A binder for this site on a bacterial radical SAM core domain-containing protein had to satisfy two kinds of chemistry at once. A strand near the target's N-terminus offered backbone groups for hydrogen bonding, while the nearby surface mixed prolines and other nonpolar side chains with scattered charges. All structures and binding outcomes described here came from computational prediction, not measurement.

Target sequence: MHYEGTIIRPPSEADSILLQVSAGCSRNACAFCGAYVGQRFAVIPEGRVFEDIDWAAARLGGNRRLFLCGGDALTLPMERLERVFARVRERLPRVGRVGAYASALGLEGKSRDDLARLASLGLDTVYMGLESGDDAVLEAMNKGSTAGEILAAGRMVMDAGLRLSVTVITGLGGLEGSERHARLTGEALAALSPHHAAALTLIPVPGTPLWRRIREGRFVLPEGPEMVRELRALLEHAHMERGLFLADHASNHVPLRLRMPRDREAGLALLDEALAGRRGLKPESARRL

Starting binder, a 63-residue minibinder: RERLLDRFLEVIRRQVLDFEQLQALYARFMEFLEGPNADDEEAAERFFDEIRRILREYRRRRR

Predicted structure:
């Protein structure tokens, strides 16, 4: 397998065949993302992708899952994706589920029928970053799409018969924007009701514009109890009709794994207990470990 | 500082991570940069040895 740069994949794809189709992030202008710092976007040459598929066929042929690596893999042209999926189907016939990252911007050139075509070829799960339901937050972070555009793209993915997993980020609105960010993000998750929602805690990354803003006093990162209160407020508004809500939060005391809507109230109760039982503040970095 | 970031990015190059693992590594890097030993070459070597140890553990957990 040929890998260029760092390979990022969701935890749910940990045992998948990891096939790189692009390096870096096609947008690479987000103010907060550290996944591809210092790396330019590149499409991996098709010949190399096919060599890697052939390599996987010789060694991983019993594997039932494959993940297309690249921060926005579904931005690739349909013709390229179709050839890659055709080669996977030919050489890895036991692969029945393919996952990939996508963005609203990367999907602009694709229709529901295009996504249904990819589904017929083995695409199963699409992973998208929502980050926030608050357009002011998305704009300040240079996400390049509104919440409405991301929700529309996510609905198109699900309408094509695909599973949808979305990511949101606690703390992304800063201390001042915390309540509105939490409320609008929870409401967006309710409206979308994806198969999986993952709430990640914002960690400022050196080399990003957000890190500079924090150092200059132009963004105040919520800390400890404010992060837990924000997650609680987000979950309070996240009336998802189905799916899993997964959260890692700054306290790192109670990871949440909630079957929605059934477990929402139990999740709120766990967060209330964490807020009531707090003994003192740990440095944010120590809590992440 | 910029040289430390370049070293950090090189150490995580070609690694397989999820976003939580990446965040945890960046959190450790930030803690080191903000700490009293950021300019100490021996402390930097110990820091990067620890990062490599964590990366080996992440690879083991994939099973």
């Amino acid at each position: 397998m040929h890998y260029e740069g760092t390979i990022i994949r969701p935890p749910s794809e940990a045992d998948s065949i990891l096939l790189q189709v692009s390096a870096g992030c096609s947008r690479n202008a987000c103010a907060f993302c550290g996944a591809y710092v210092g790396q330019r976007f590149a499409v991996i040459p098709e010949g190399r992708v096919f060599e890697d598929i052939d390599w996987a066929a010789a060694r991983l042929g019993g594997n039932r899952r494959l993940f297309l690596c690249g921060g926005d893999a579904l931005t690739l042209p349909m013709e390229r994706l179709e050839r890659v999926f055709a080669r996977v189907r030919e050489r890895l016939p036991r692969v029945g589920r393919v996952g990939a990252y996508a963005s609203a911007l990367g999907l602009e050139g694709k229709s529901r029928d295009d996504l249904a075509r990819l589904a017929s070829l083995g695409l199963d799960t699409v992973y998208m970053g929502l980050e926030s339901g608050d357009d002011a937050v998305l704009e300040a972070m240079n996400k390049g799409s509104t919440a409405g555009e991301i929700l529309a793209a996510g609905r198109m993915v699900m309408d094509a018969g695909l599973r949808l997993s979305v990511t949101v980020i606690t703390g992304l609105g800063g201390l001042e924007g915390s309540e509105r960010h939490a409320r609008l993000t929870g409401e967006a998750l309710a409206a979308l009701s994806p198969h999986h929602a993952a709430a990640l805690t914002l960690i400022p990354v050196p080399g990003t514009p957000l890190w500079r803003r924090i150092r200059e006093g132009r963004f105040v990162l919520p800390e400890g109890p404010e992060m837990v209160r924000e997650l609680r407020a987000l979950l309070e508004h996240a009336h998802m009709e189905r799916g899993l809500f997964l959260a890692d939060h700054a306290s790192n005391h109670v990871p949440l794994r909630l079957r929605m809507p059934r477990d929402r109230e139990a999740g709120l109760a766990l967060l209330d207990e964490a807020l009531a039982g707090r003994r003192g503040l740990k440095p944010e970095s120590a809590r992440r470990l | 500082r910029e040289r430390l970031l370049d070293r950090f990015l090189e150490v995580i190059r070609r690694q397989v991570l999820d976003f939580e693992q990446l965040q945890a590594l960046y959190a450790r890097f930030m803690e080191f940069l903000e700490g009293p030993n950021a300019d100490d070459e021996e402390a930097a070597e110990r820091f990067f040895d620890e990062i490599r140890r964590i990366l080996r553990e992440y690879r083991r957990r994939r099973r």

The binder's short strand paired with target I7 and R9, and its first two helices lay against the surrounding loops. Each variant was built on and compared with the reference, the best design up to that point. Substitutions always refer to the binder.

## Variant 1: positions 17 and 19

Predicted binding by the L17W, F19M variant trailed that of the reference. Binder L17, in the strand, had formed backbone hydrogen bonds with target I7 and R9, while F19, in helix 2, had rested against target I8, A35 and Y101. The variant could not be placed reliably. Added bulk on the strand or loss of the aromatic ring could have been responsible.

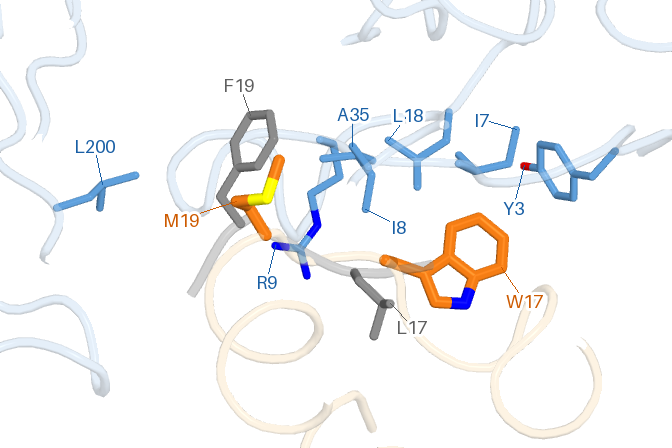
L17W and F19M near target I7, I8, R9 and A35, with old side chains in gray, new ones in orange and target residues in blue. In every panel, a dashed line is a polar contact in that particular model; the discussion ignores those that don't recur across predictions.

## Variant 2: positions 17 and 23

For L17T with Q23M, the prediction was a major setback. Binder Q23, in helix 2, had hydrogen-bonded to the backbone of target T201 and touched I203. Methionine lacks the amide for that bond, and threonine offers less nonpolar surface than leucine. No dependable binding geometry emerged, so these explanations remained tentative.

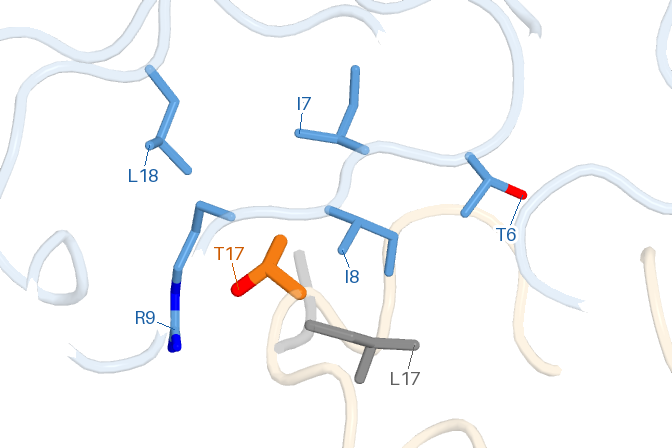
L17T beside target T6, I7, I8 and R9.

## Variant 3: positions 9, 13, 15 and 23

Applied together, L9Y, R13H, Q15V and Q23F were predicted to be detrimental to binding. Binder L9, in helix 1, had touched target V37. In the following loop, R13 had met target G5, and Q15 had paired with I7 through its backbone. The new complex was too uncertain to interpret, although phenylalanine, like methionine, could not have supplied Q23's hydrogen bond.

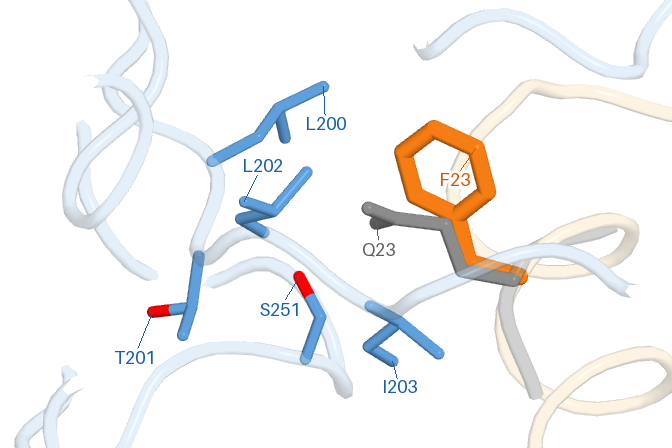
Q23F near target L200, T201 and I203.

## Variant 4: positions 1 and 12

The R1M, I12L variant was expected to bind more strongly than the reference. At the binder's N-terminus, R1 had made no lasting contact, whereas M1 lay against target W211, plausibly because methionine's flexible, nonpolar chain suits an indole ring. In helix 1, L12 kept the backbone hydrogen bond that I12 had made to target T6. Their separate contributions were unknown, and both were carried forward.

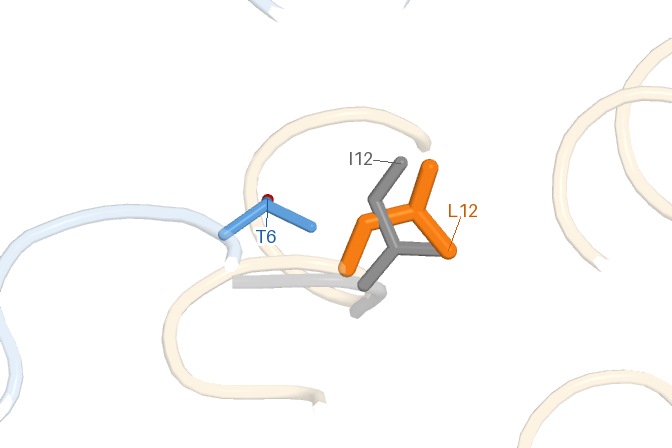
I12L next to target T6.

## Variant 5: positions 5, 19, 20 and 30

Together, L5I, F19W, E20Y and M30D helped predicted binding. In helix 1, I5 kept L5's contact with target P206 and added G207 and W211. In helix 2, W19 only grazed target I8, R9 and Y101, making looser contact than F19 had.

Binder E20 had touched target A250 and, in the starting design, sat near the like-charged D248. Y20 removed that charge and laid a ring against target P11, L200 and H249. D30 lost M30's contact with target P204 but stayed against P206 and hydrogen-bonded to W211, whose indole NH is a natural partner for a carboxylate. No single substitution could be credited, and all four entered the reference.

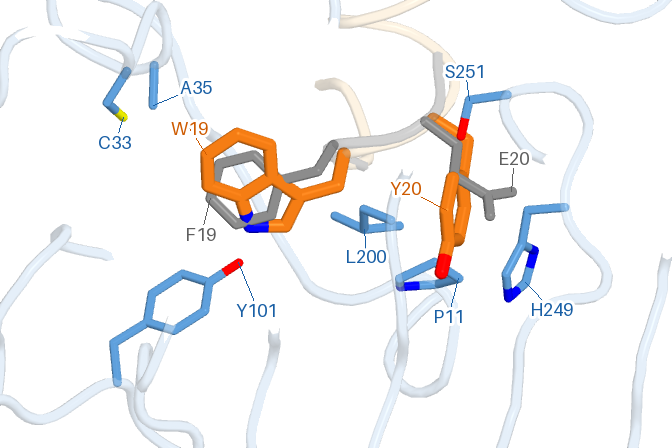
F19W and E20Y near target P11, Y101, L200 and H249.

## Variant 6: positions 19, 20, 24 and 33

With W19I, Y20Q, A24Y and L33F installed, the binder was predicted to be far inferior, and its position on the target became uncertain. These helix 2 substitutions removed the rings at 19 and 20, including the one against target P11, L200 and H249. They also enlarged A24, which had skimmed target R288 and L289, and L33, which had touched target P206 and W211.

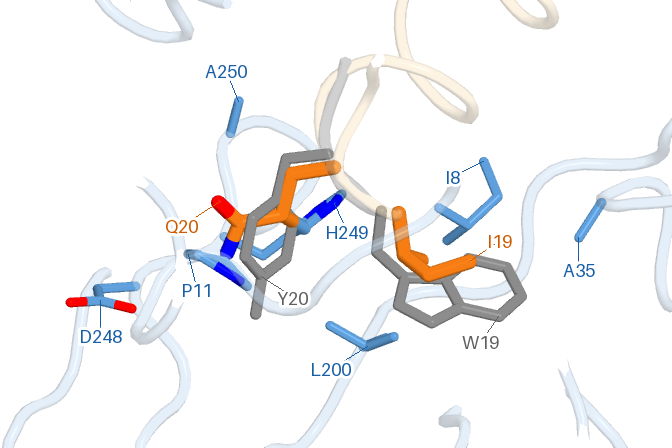
W19I and Y20Q near target I8, P11, L200 and H249.

## Variant 7: positions 24 and 33

Modelled binding with only A24Y and L33F fell far short of the reference. Y24 reached target L289, while F33 kept W211 but lost P206. The binder shifted, separating M1 from target W211 and L17 from target I8, perhaps to accommodate the larger rings. This pair was thus harmful even with W19 and Y20 present, though the complex remained defined, unlike in variant 6.

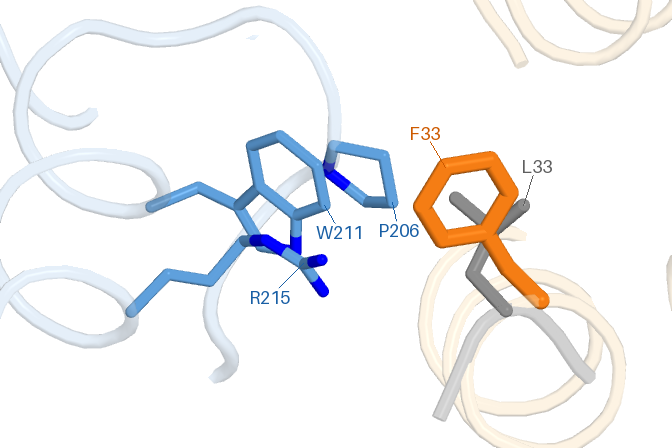
L33F beside target P206, W211 and R215.

## Variant 8: positions 26 and 34

The computed outcome for Y26N with E34N was an improvement. In helix 2, Y26 had touched target G34 and V205 and hydrogen-bonded to the G34 backbone, whereas N26 retained only V205. Binder E34's salt bridge with target R215 became a neutral hydrogen bond from N34. These reduced contacts did not explain the gain. Both substitutions were kept.

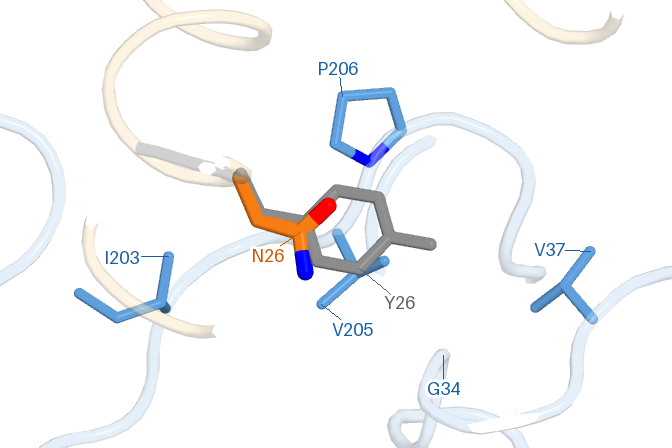
Y26N near target G34, V205 and P206.

## Variant 9: positions 17 and 33

Applied to the reference, L17K and L33Q were predicted to be highly detrimental, leaving no trustworthy placement. Both replaced leucines with polar residues where the binder had met nonpolar surface: target I8 for L17, and P206 and W211 for L33. Lysine may also have been repelled by nearby target R9.

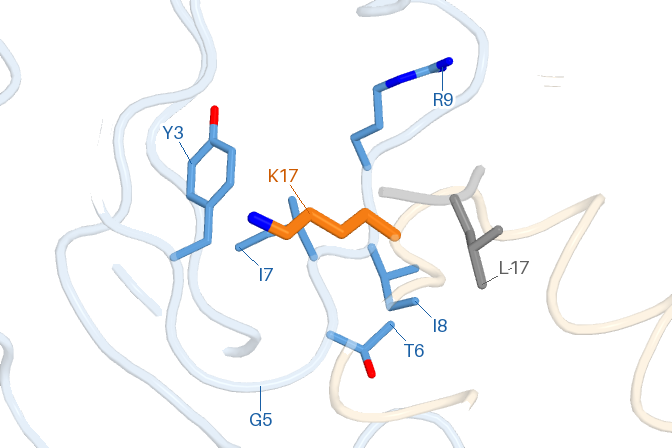
L17K, with the variant overlaid on the earlier design's pose, near target I7, I8 and R9.

## Variant 10: positions 16, 18, 28 and 30

The V16W, D18W, R28D, D30L variant was expected to bind far more weakly, and its docking was unresolved. In the strand, V16 had contacted target Y3 and I7, and D18 had contacted P11, so two tryptophans may have crowded the pairing. In helix 2, leucine could not reproduce D30's hydrogen bond to target W211, while binder R28 had lacked a regular partner.

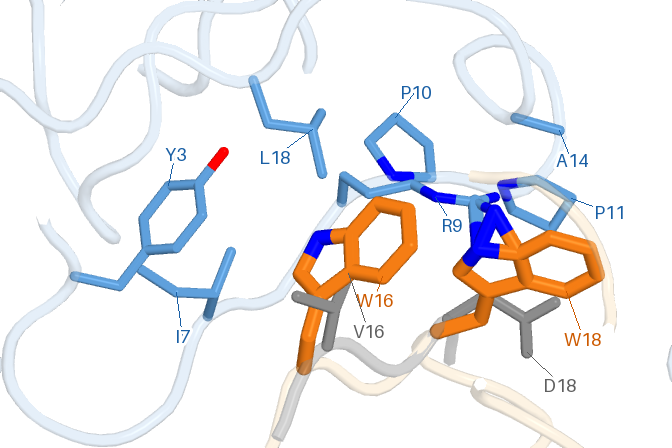
V16W and D18W near target Y3, I7, R9 and P11.

## Variant 11: positions 9, 17, 28 and 30

The combination of L9K, L17Q, R28W and D30M badly hurt predicted binding. It put polar side chains where leucines had met target V37 and I8, removed the carboxylate that bonded to target W211, and added bulk at binder position 28, away from steady contact. Without a credible complex, the causes could not be separated.

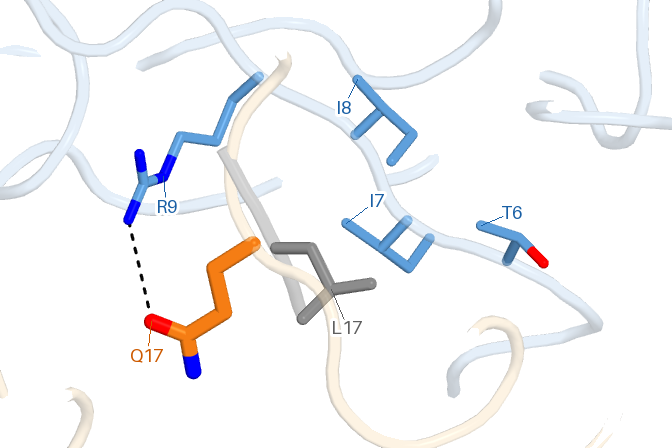
L17Q beside target T6, I7, I8 and R9.

## Variant 12: positions 17 and 24

With L17D and A24D installed, the binder was modelled as much inferior and found no well-defined fit. Binder A24 had no consistent target contact in this reference, making position 17 the likelier cause. Aspartate favors strands poorly and would have placed a charge beside target I8, although a destabilizing effect of D24 on helix 2 was also possible.

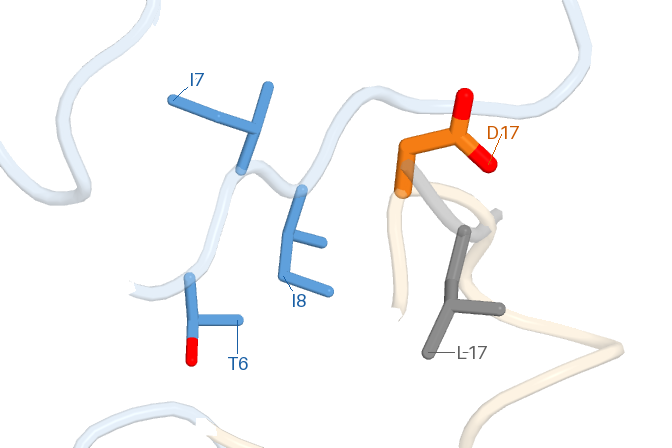
L17D near target T6, I7 and I8.

## Variant 13: positions 22 and 27

Predicted binding by the L22V, A27L variant resembled that of the reference. In helix 2, the shorter V22 kept target I8 but lost A35, while L27 settled against target I203, which A27 had only brushed. Elsewhere, binder Q23 gained a hydrogen bond to target S251, and L17 lost contact with target I8. Gains and losses may have cancelled, and neither substitution was kept.

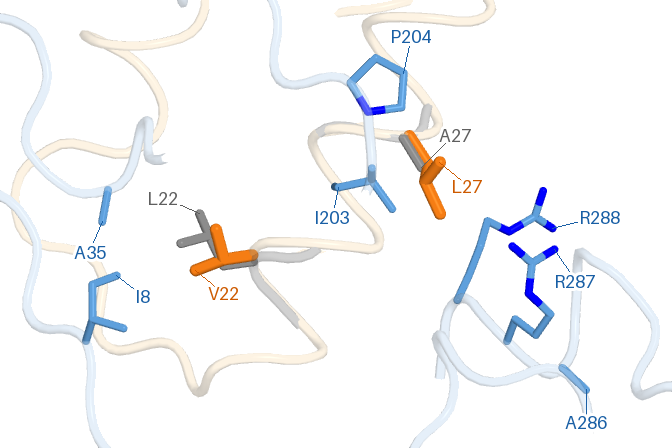
A27L and L22V near target I8, A35 and I203.

## Variant 14: positions 23 and 34

For Q23Y with N34R, the prediction was a setback. Y23 touched target I203 and V205 but lost glutamine's hydrogen bonds to T201 and H249. R34 hardly reached target R215, replacing a hydrogen bond with possible charge repulsion. Binder W19 also moved from target P10 and P11 toward I8 and A35.

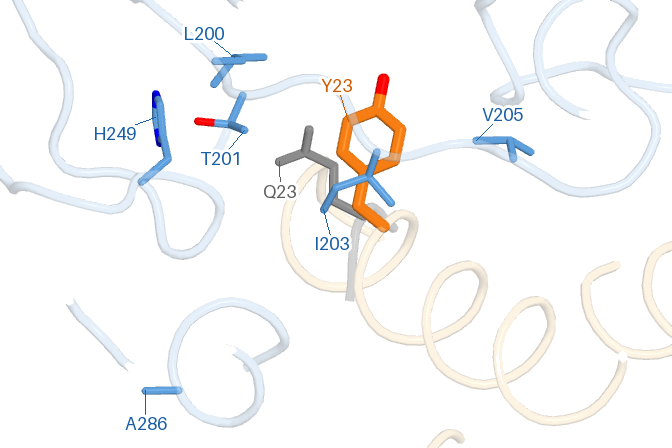
Q23Y near target T201, I203, V205 and H249.

## Variant 15: positions 18, 24, 27 and 62

Applied together, D18E, A24V, A27T and R62L were predicted to be severely detrimental. E18 traded contact with target P11 for a salt bridge to R9, and L62, in helix 3, removed a like charge near that arginine. V24 touched target R288, while T27 skimmed I203 and R288. Despite the seemingly better charge pairing, binder I5 lost target P206, L17 lost I8 and W19 lost P10. These losses may have contributed, but did not clearly explain so large a drop.

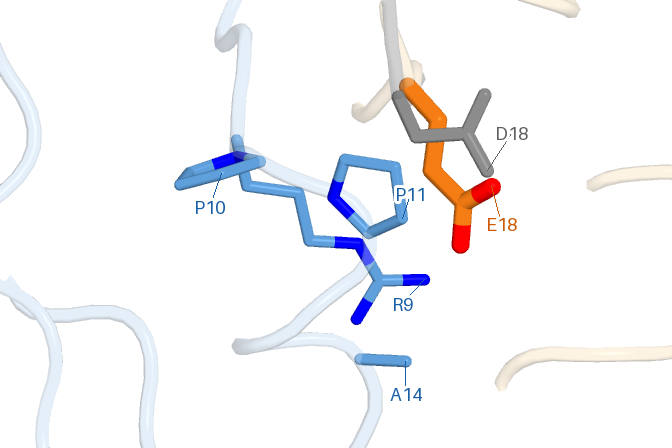
D18E near target R9, P10 and P11.

## What the predictions favor

The best design was variant 8, carrying R1M, L5I, I12L, F19W, E20Y, Y26N, M30D and E34N. It had a confidently modelled interface and was predicted to bind far better than the starting binder.

Final sequence: MERLIDRFLEVLRRQVLDWYQLQALNARFDEFLNGPNADDEEAAERFFDEIRRILREYRRRRR

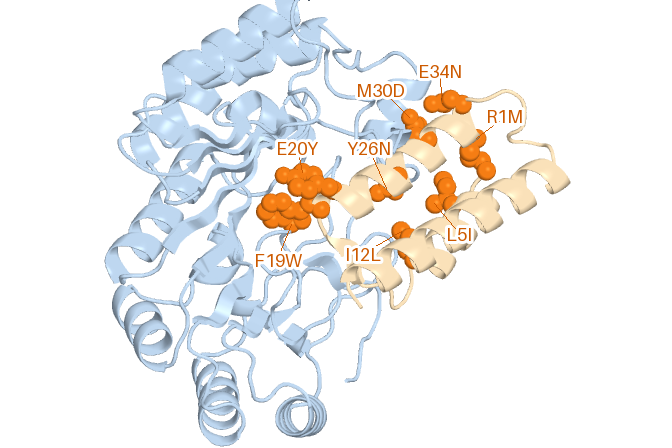
The whole final complex, with the target in pale blue, the binder in pale orange and side chains that differ from the start as orange spheres.

The predictions favored preserving backbone pairing from binder R14, Q15 and L17 to target G5, I7 and R9. Every variant that replaced L17 lost a reliable placement, although none changed it alone.

In helix 2, they favored aromatic residues at 19 and 20, followed by glutamine at 23 to hydrogen-bond with target T201 and H249. In the final model, W19 lay against target P10, P11, Y127, T167 and L200 and hydrogen-bonded to Y101, while Y20 covered P11, L200, D248 and H249. Around target P206 and W211, the favored arrangement was nonpolar M1, I5, F29 and L33 alongside the hydrogen-bond acceptor D30. Asparagine served at 26, beside target V205, and at 34, facing R215.

Since substitutions always came in groups, the cautions applied to combinations. The predictions argued against those with polar or bulky replacements for L17, tryptophans at 16 and 18, rings at both 24 and 33, loss of the amide at 23, or arginine opposite target R215.